Client: My target is a Streptomyces 3'-phosphoesterase: MGERERLGDHRGQRDVDRTGEPSGERAPAGDARPRFVVQIHDAGTLHFDFRLQVGDVLKSWSVPRGPSARPKDKRLAVPTGDHPLVHEDFEGVIAPDEYGGGTVIVWDRGTYEPLGPDAGFEEGLRRGHVSFRLHGAKLRGTYALTRFRGEDDWLLVKAGGGTGHGHGTPNPRRARSVATGRTLGQVAAGA

The starting minibinder is: MKYDIDYNKDSGLLSIFIEIDKDTILVIYIEKDDEEGTYKIELTLVTPDGIFTKEIILLIEDLQ

Computed backbone of the complex, before any changes:
């Protein structure tokens, strides 16, 4: 029963099974854009978590007052540990005895475009300055993260020169998840 | 002890960053809310033990 036709899955050096699929349909540049997420976390103290996909991890900052949509507002951003990529979609209640216990919603998410010099985004992170354009449901436009003292204090700033004046950050207790439309209170009550 | 002060003239946000020590920073955000007639002051203390935030609302009429 050795039909040559049945080995199609192991004559893998020949890529003949993708007939009819336009190679351009794999929009690799757009589909390759790294992702960002902003989560709101109530662990007794309310804060925002700002996360950027870099390679296989989410580089993360705690932003207690949250990102501002008003250009040039300087929001404190405190680096936290790297997170797994699956955490990008986490919304729910973390048990109180676990690190980071409390309620989490996904407030915003999308893709971002690294901007800046040819040295690359990871080199910028190591040097303490990165610029990027956000394409989120709520946050859009050019932002920067800049270390302003030591290793542990950064600023998250929307770039100036835009035409709009946004509000700072919404009230975190009334803000709604981009994933489910729920507030922190609704997620906590459902747990 | 180092500090930095930033005033955003477009938004009216005053930001004060105070290095207490190498592991501790106090950040003070002050802005006026014209619709409420208040100043909103937020203090954030970042320590090795955590981040602590307190909000103070001042009525502008109480300052006259």
């Amino acid at each position: 029963m050795g039909e040559r036709e049945r080995l199609g899955d192991h004559r893998g050096q020949r890529d003949v099974d993708r007939t009819g699929e336009p190679s351009g349909e794999r929009a690799p540049a757009g589909d390759a854009r790294p992702r960002f997420v902003v989560q709101i976390h109530d662990a007794g103290t309310l804060h925002f978590d700002f996360r950027l996909q870099v390679g296989d991890v989410l580089k993360s900052w705690s932003v207690p007052r949250g990102p501002s949509a008003r250009p040039k507002d300087k929001r404190l951003a405190v680096p936290t540990g790297d997170h797994p990529l699956v955490h990008e979609d986490f919304e729910g209640v973390i048990a109180p005895d676990e690190y980071g216990g409390g309620t989490v919603i996904v407030w915003d998410r999308g893709t971002y475009e690294p901007l800046g010099p040819d040295a690359g985004f990871e080199e910028g992170l190591r040097r303490g300055h990165v610029s990027f354009r956000l394409h989120g449901a709520k946050l859009r436009g050019t932002y920067a993260l800049t270390r302003f003292r030591g290793e542990d204090d950064w600023l998250l700033v929307k770039a100036g020169g835009g035409t709009g004046h946004g509000h700072g950050t919404p009230n975190p207790r009334r803000a709604r998840s981009v994933a489910t439309g729920r507030t922190l209170g609704q997620v906590a009550a459902g747990a | 002890m180092k500090y930095d002060i930033d005033y955003n003239k477009d938004s009216g946000l005053l930001s004060i960053f105070i290095e207490i020590d190498k592991d501790t920073i106090l950040v003070i955000y002050i802005e006026k809310d014209d619709e409420e007639g208040t100043y909103k002051i937020e203090l954030t203390l970042v320590t090795p033990d955590g981040i602590f935030t307190k909000e103070i609302i001042l009525l502008i009429e109480d300052l006259q």

How does it sit?

Consultant: The structures and outcomes here are all predictions, with no binding measurements behind them. The binder lays a sheet across target strands and loops. Its Asp6, Glu19, Glu31 and Glu42 pair with the target's basic Lys74, Arg149, Arg70 and Arg65, while its Asn8, Ser11 and Tyr29 make hydrogen bonds along target Pro71 to Leu76. Nonpolar contacts cover target Pro64, Leu76, Val78, Phe148 and Leu155.

Client: What if I mutate the binder's glutamate 31 to tyrosine and glutamate 42 to aspartate?

Consultant: That is predicted to be very harmful, leaving no reliable binding arrangement. Both glutamates form salt bridges with target Arg65, and Glu31 also reaches target Arg70. Removing one charge and shortening the other side chain probably undermines that pairing.

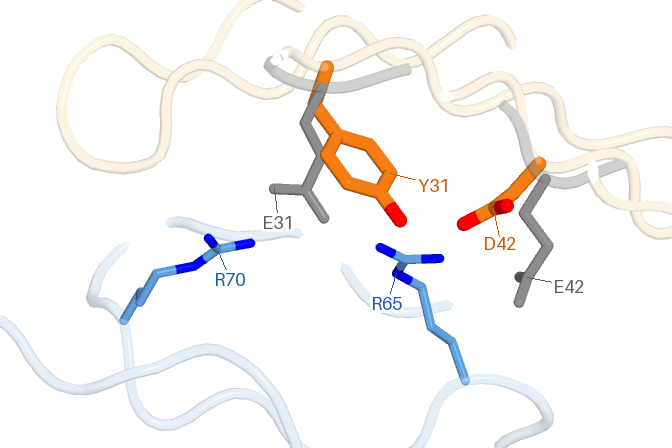
Glutamate 31 to tyrosine and glutamate 42 to aspartate, overlaid on the earlier pose by target Arg65 and Arg70, with old side chains gray, new ones orange and target residues blue. The close-ups each come from a single predicted structure, whose polar contacts are dashed; the discussion ignores those that don't recur across predictions.

Client: And serine 11 to proline, glutamate 31 to histidine, isoleucine 51 to leucine and threonine 53 to isoleucine?

Consultant: A predicted loss, with the binder's placement uncertain. Proline lacks the hydroxyl that Ser11 offers target Asp73, and histidine lacks Glu31's negative charge. Either could contribute, but the mutations cannot be separated.

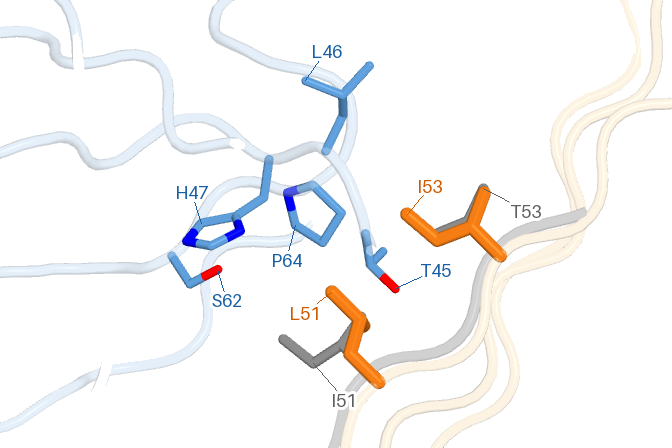
Isoleucine 51 to leucine and threonine 53 to isoleucine, overlaid near target Thr45, Ser62 and Pro64.

Client: What about threonine 44 to valine?

Consultant: A large predicted gain. Thr44, on the fourth strand, rests against target Pro64; valine keeps that contact and adds target Arg65. Swapping a hydroxyl for a methyl plausibly suits the proline ring and arginine's hydrocarbon stem. This becomes the best design so far, the base for further mutations.

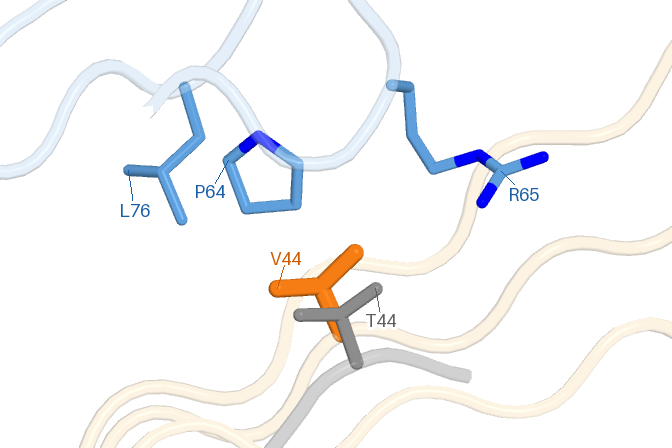
Threonine 44 to valine beside target Pro64, Arg65 and Leu76.

Client: Proline 48 to methionine?

Consultant: It is predicted to be very harmful. This loop proline has no lasting target contact, and methionine only grazes target Gly2 and Glu3. Target Arg65 gains a salt bridge to binder Glu31 but loses binder Val44. Proline may help by shaping the loop.

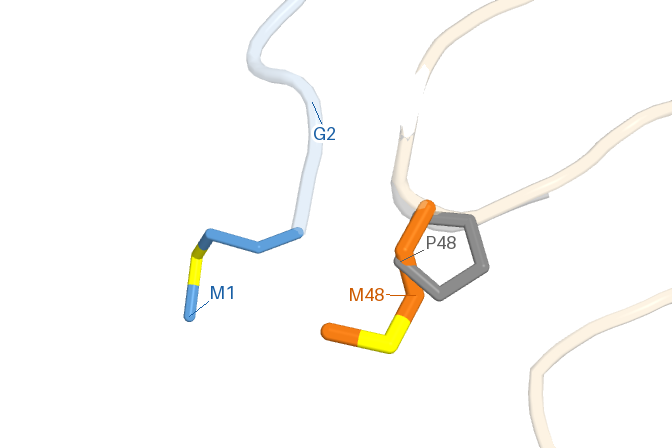
Proline 48 to methionine near target Met1 and Gly2.

Client: How about aspartate 10 to serine, serine 11 to glutamate, aspartate 23 to tyrosine and proline 48 to valine?

Consultant: These loop mutations bring a large predicted loss and no dependable complex. Glutamate would put a negative charge beside target Asp73, Ser11's hydrogen-bond partner, though removing the proline may matter too.

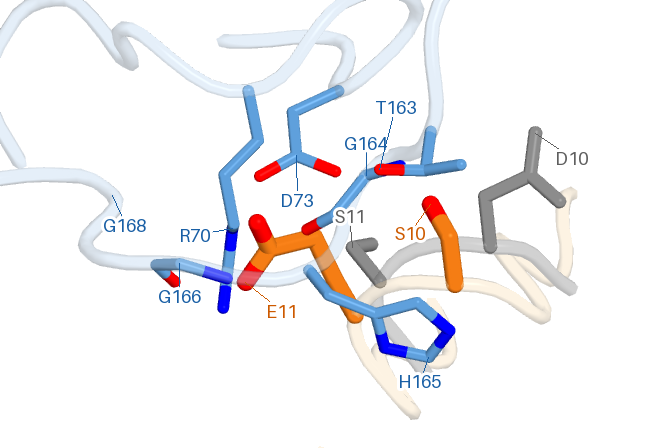
Serine 11 to glutamate and aspartate 10 to serine, overlaid near target Arg70, Asp73 and Gly164.

Client: Glutamate 55 to proline?

Consultant: The predicted loss is large. Neither residue holds onto the target, and target Arg65 again trades binder Val44 for Glu31. Proline lacks a backbone amide hydrogen, so it may distort the binder's fifth strand.

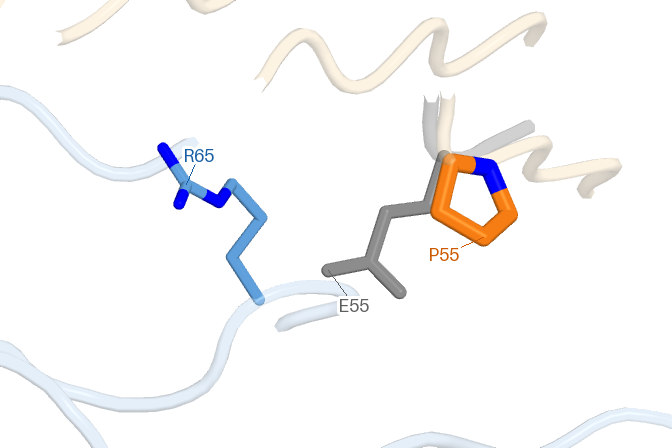
Glutamate 55 to proline, shown with target Arg65.

Client: Serine 15 to glutamine with proline 48 to isoleucine?

Consultant: That pair is predicted to be very harmful, and its docking is unresolved. Ser15 only brushes target Lys74. Glutamine might crowd that spot, or the loop may again miss its proline.

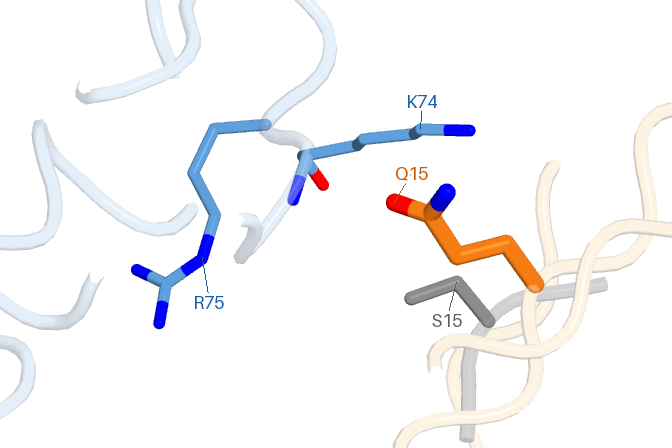
Serine 15 to glutamine beside target Lys74 and Arg75.

Client: Isoleucine 25 to leucine with phenylalanine 52 to lysine?

Consultant: Together they are predicted to be helpful. On the third strand, Ile25 touches target Phe148 and Asp153; leucine touches target Leu76, Arg149 and Asp153, while binder Val27 lets go of that Leu76. Leucine branches farther from the backbone and may fit better. Position 52 makes no sustained contact either way, but could share the credit. Both carry forward in the best design so far.

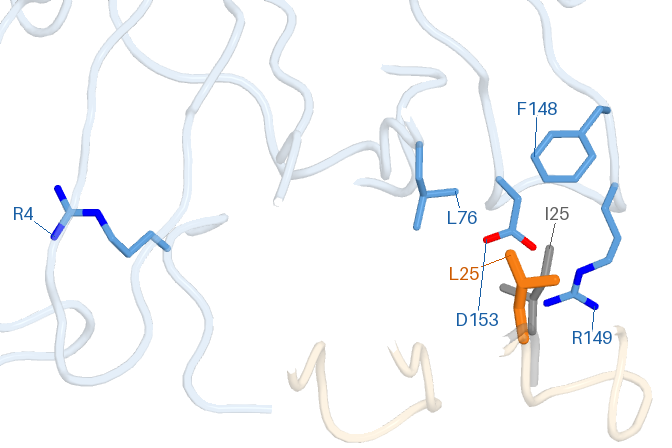
Isoleucine 25 to leucine among target Leu76, Phe148, Arg149 and Asp153.

Client: What do aspartate 23 to tryptophan and isoleucine 51 to threonine do?

Consultant: They give a large predicted loss. Ile51 lies against target Pro64 and Val78, which the smaller, polar threonine hardly reaches. Position 23 stays off the target, so lost nonpolar packing is the likelier cause.

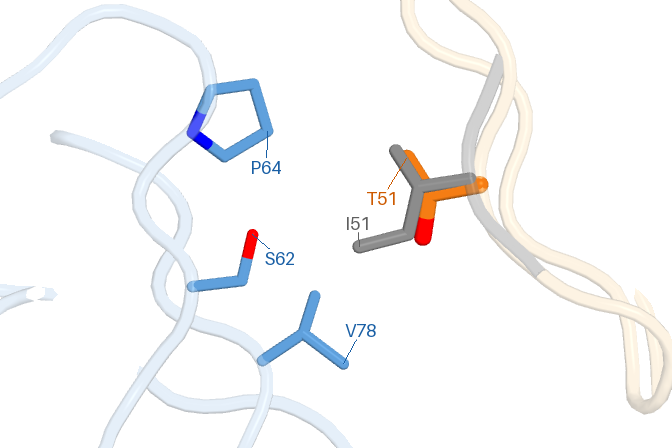
Isoleucine 51 to threonine near target Ser62, Pro64 and Val78.

Client: Glutamate 42 to phenylalanine and glutamate 55 to histidine?

Consultant: This design is predicted to be very harmful to binding, with no trustworthy placement. It removes Glu42's salt bridge to target Arg65 and a second acid, Glu55, that skims the same arginine, perhaps leaving its charge poorly balanced.

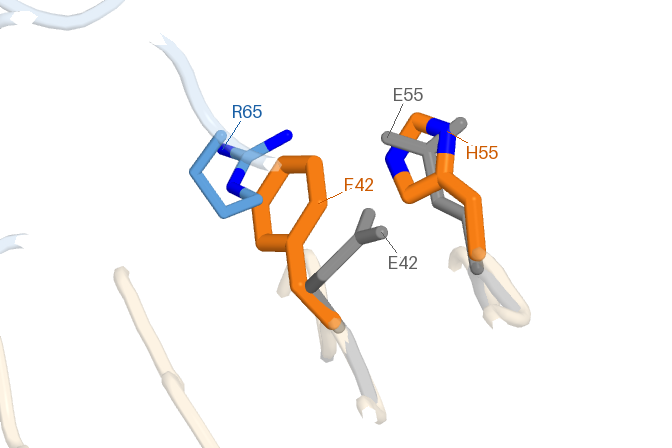
Glutamate 42 to phenylalanine and glutamate 55 to histidine, overlaid by target Arg65.

Client: Lysine 40 to glutamate and glutamate 42 to aspartate?

Consultant: A large predicted loss. Lys40's positive charge near target Arg65 disappears, Glu40 finds no stable partner, and Asp42 keeps the salt bridge to that arginine. These contacts don't explain the result.

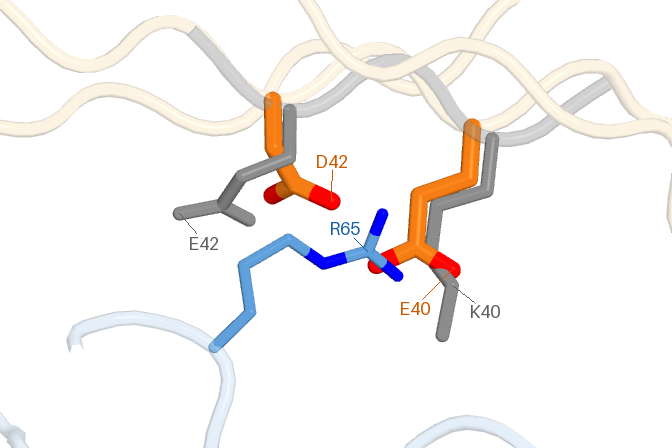
Glutamate 42 to aspartate and lysine 40 to glutamate by target Arg65.

Client: Asparagine 8 to lysine?

Consultant: That alone is predicted to be very harmful, and no clear binding mode remains. Asn8, on the first strand, touches target Lys72 and hydrogen-bonds to target Asp73 and the backbone of target Pro71. Long, charged lysine probably cannot reproduce the short amide's geometry.

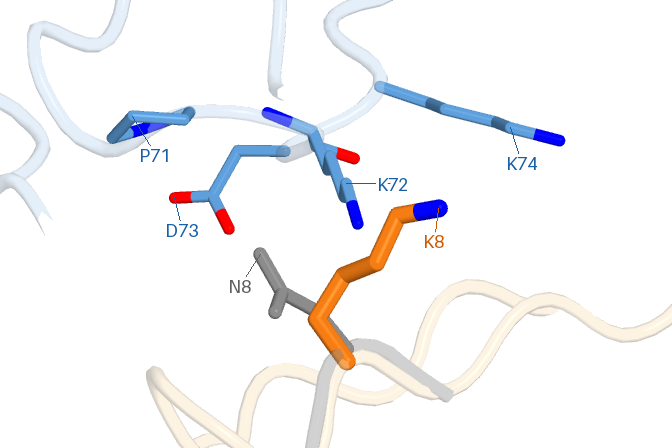
Asparagine 8 to lysine, overlaid beside target Pro71, Lys72 and Asp73.

Client: And returning valine 44 to threonine?

Consultant: The reversal is a large predicted loss. Valine sits against target Pro64, whereas threonine only skims it and target Leu76. Binder Val27 regains that leucine and binder Glu31 pairs with target Arg65, apparently without compensating.

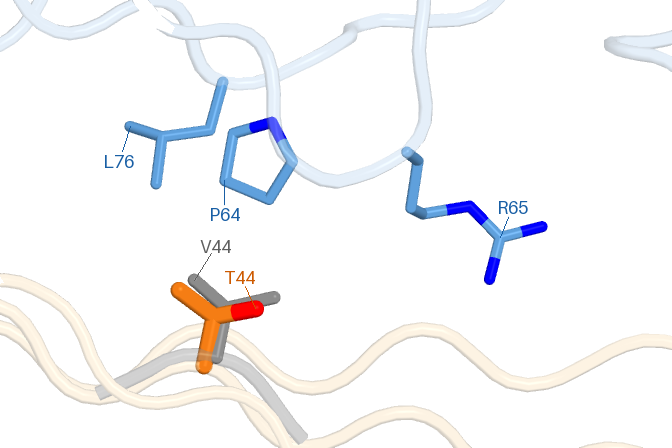
Valine 44 to threonine beside target Pro64, Arg65 and Leu76.

Client: Isoleucine 51 to valine and glutamate 55 to phenylalanine?

Consultant: They are predicted to be very harmful, leaving the complex ill-defined. Valine offers less surface to target Pro64 and Val78, and phenylalanine removes an acid near target Arg65. Either could be responsible.

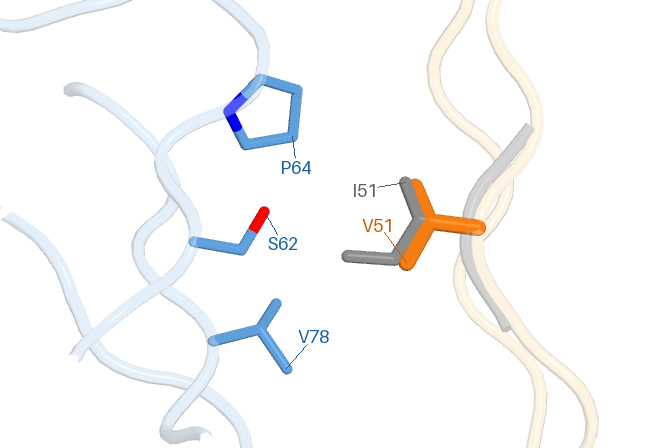
Isoleucine 51 to valine, overlaid near target Ser62, Pro64 and Val78.

Client: What about lysine 40 to glutamate, glutamate 42 to phenylalanine, valine 44 to threonine and threonine 53 to serine?

Consultant: The combination is predicted to be helpful and becomes the best design so far. Phe42 gives up a salt bridge but lies against target Pro64 and Arg65. Glu40 removes a like charge near that arginine, and binder Glu31 pairs with it. Thr44 meets target Pro64 and Leu76, while Ser53 remains peripheral. Binder Val27 and Tyr29 gain packing with target Leu76 and Lys74 respectively, though binder Ile51 leaves target Pro64.

Glu40, Phe42 and Thr44 each appear in earlier predicted losses, so context seems decisive. Perhaps phenylalanine works when neighboring acids balance the arginine, but no single mutation can take the credit.

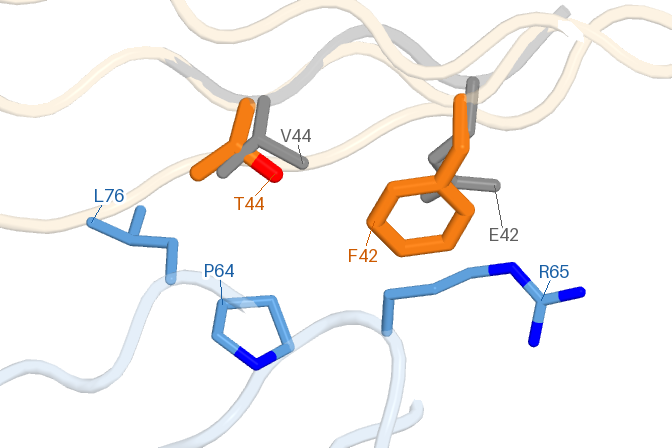
Valine 44 to threonine and glutamate 42 to phenylalanine beside target Pro64, Arg65 and Leu76.

Client: Serine 11 to glutamate and aspartate 23 to glutamine?

Consultant: A predicted loss. Glu11 still touches target Arg70 but drops serine's hydrogen bond to target Asp73, plausibly because a carboxylate cannot donate one. Position 23 remains uninvolved, and binder Asp33 loses its hold on target His167.

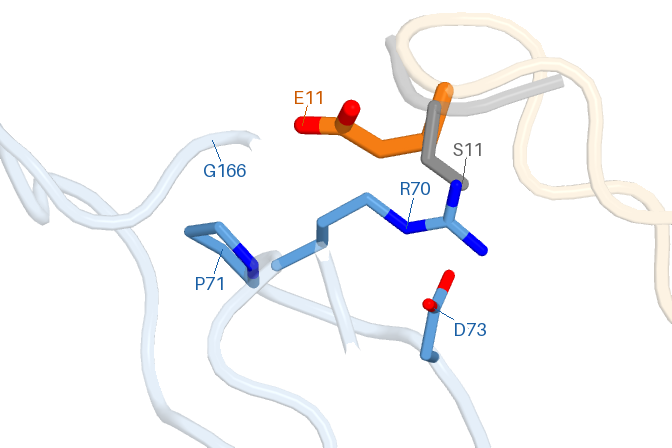
Serine 11 to glutamate near target Arg70 and Asp73.

Client: Asparagine 8 to lysine, serine 11 to asparagine, phenylalanine 42 to glutamine and proline 48 to glutamate?

Consultant: That set is predicted to be very harmful, with no convincing fit. It replaces both hydrogen-bond partners of target Asp73, the ring against target Pro64 and Arg65, and the loop proline. Given its earlier result alone, Lys8 may be enough to explain this.

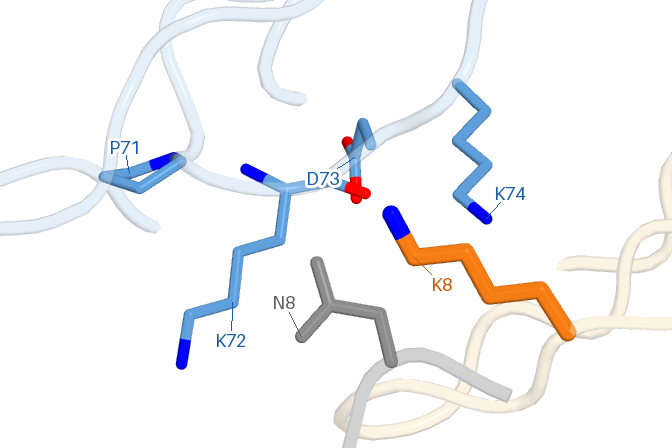
Asparagine 8 to lysine, overlaid near target Pro71, Asp73 and Lys74.

Client: Leucine 13 to valine, leucine 25 to methionine, valine 46 to leucine and isoleucine 51 to glutamate?

Consultant: The prediction is a large loss. Val13 keeps target Asp73, Met25 adds target Phe148, Leu46 settles against target Leu76 and Val78, and binder Glu40 pairs with target Arg65. However, Glu51 exchanges packing on target Val78 for a hydrogen bond to target Ser62, and binder Asp33 releases target His167. A charge at that nonpolar patch may outweigh the added contacts.

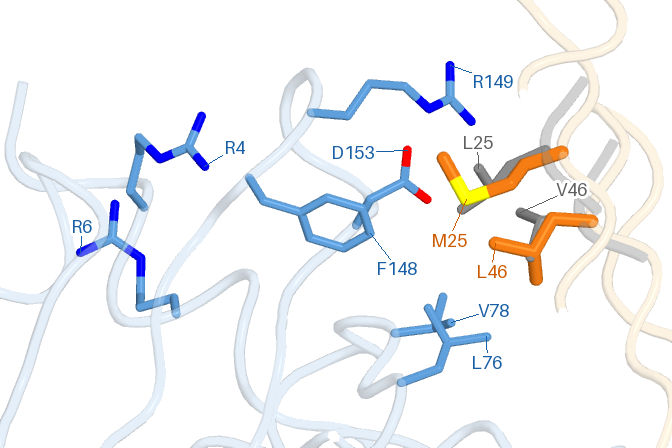
Leucine 25 to methionine and valine 46 to leucine among target Leu76, Val78, Phe148 and Arg149.

Client: Which design comes out best overall?

Consultant: The one carrying Leu25, Glu40, Phe42, Lys52 and Ser53, with position 44 back at threonine, a large predicted gain over the start: MKYDIDYNKDSGLLSIFIEIDKDTLLVIYIEKDDEEGTYEIFLTLVTPDGIKSKEIILLIEDLQ

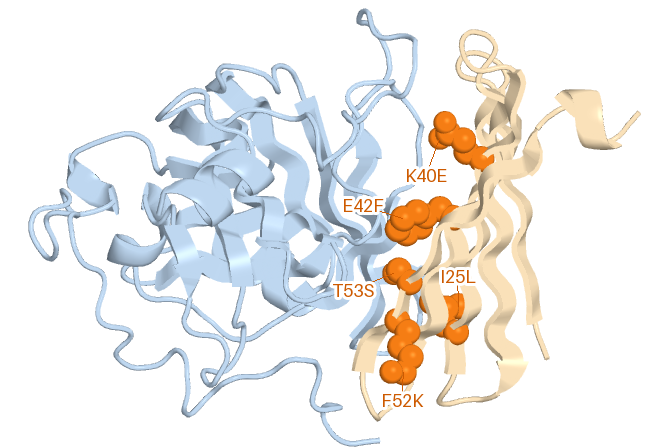
The final complex, with the target pale blue, the binder pale orange and side chains that differ from the start as orange spheres.

Client: So what does this target want from a binder?

Consultant: The predictions favor short hydrogen-bonding side chains, Asn8 and Ser11, facing target Asp73. The best design also keeps Tyr29 bonded to the target backbone, Asp33 at target His167, and the acids Asp6, Glu19 and Glu31 opposite target Lys74, Arg149, Arg65 and Arg70.

They favor nonpolar packing from binder Phe17, Leu25, Val27 and Ile51. Facing target Pro64 and Arg65, the binder's choices go together: Val44 with Glu42, or, better, Phe42 with Glu40, Thr44 and Ser53.

They disfavor lysine at binder position 8 and proline at 55, along with designs that put glutamate at 11, make 51 polar, or replace Glu31 or Pro48. Added contacts alone do not ensure a predicted gain, and residues that seem only to shape the binder deserve care too.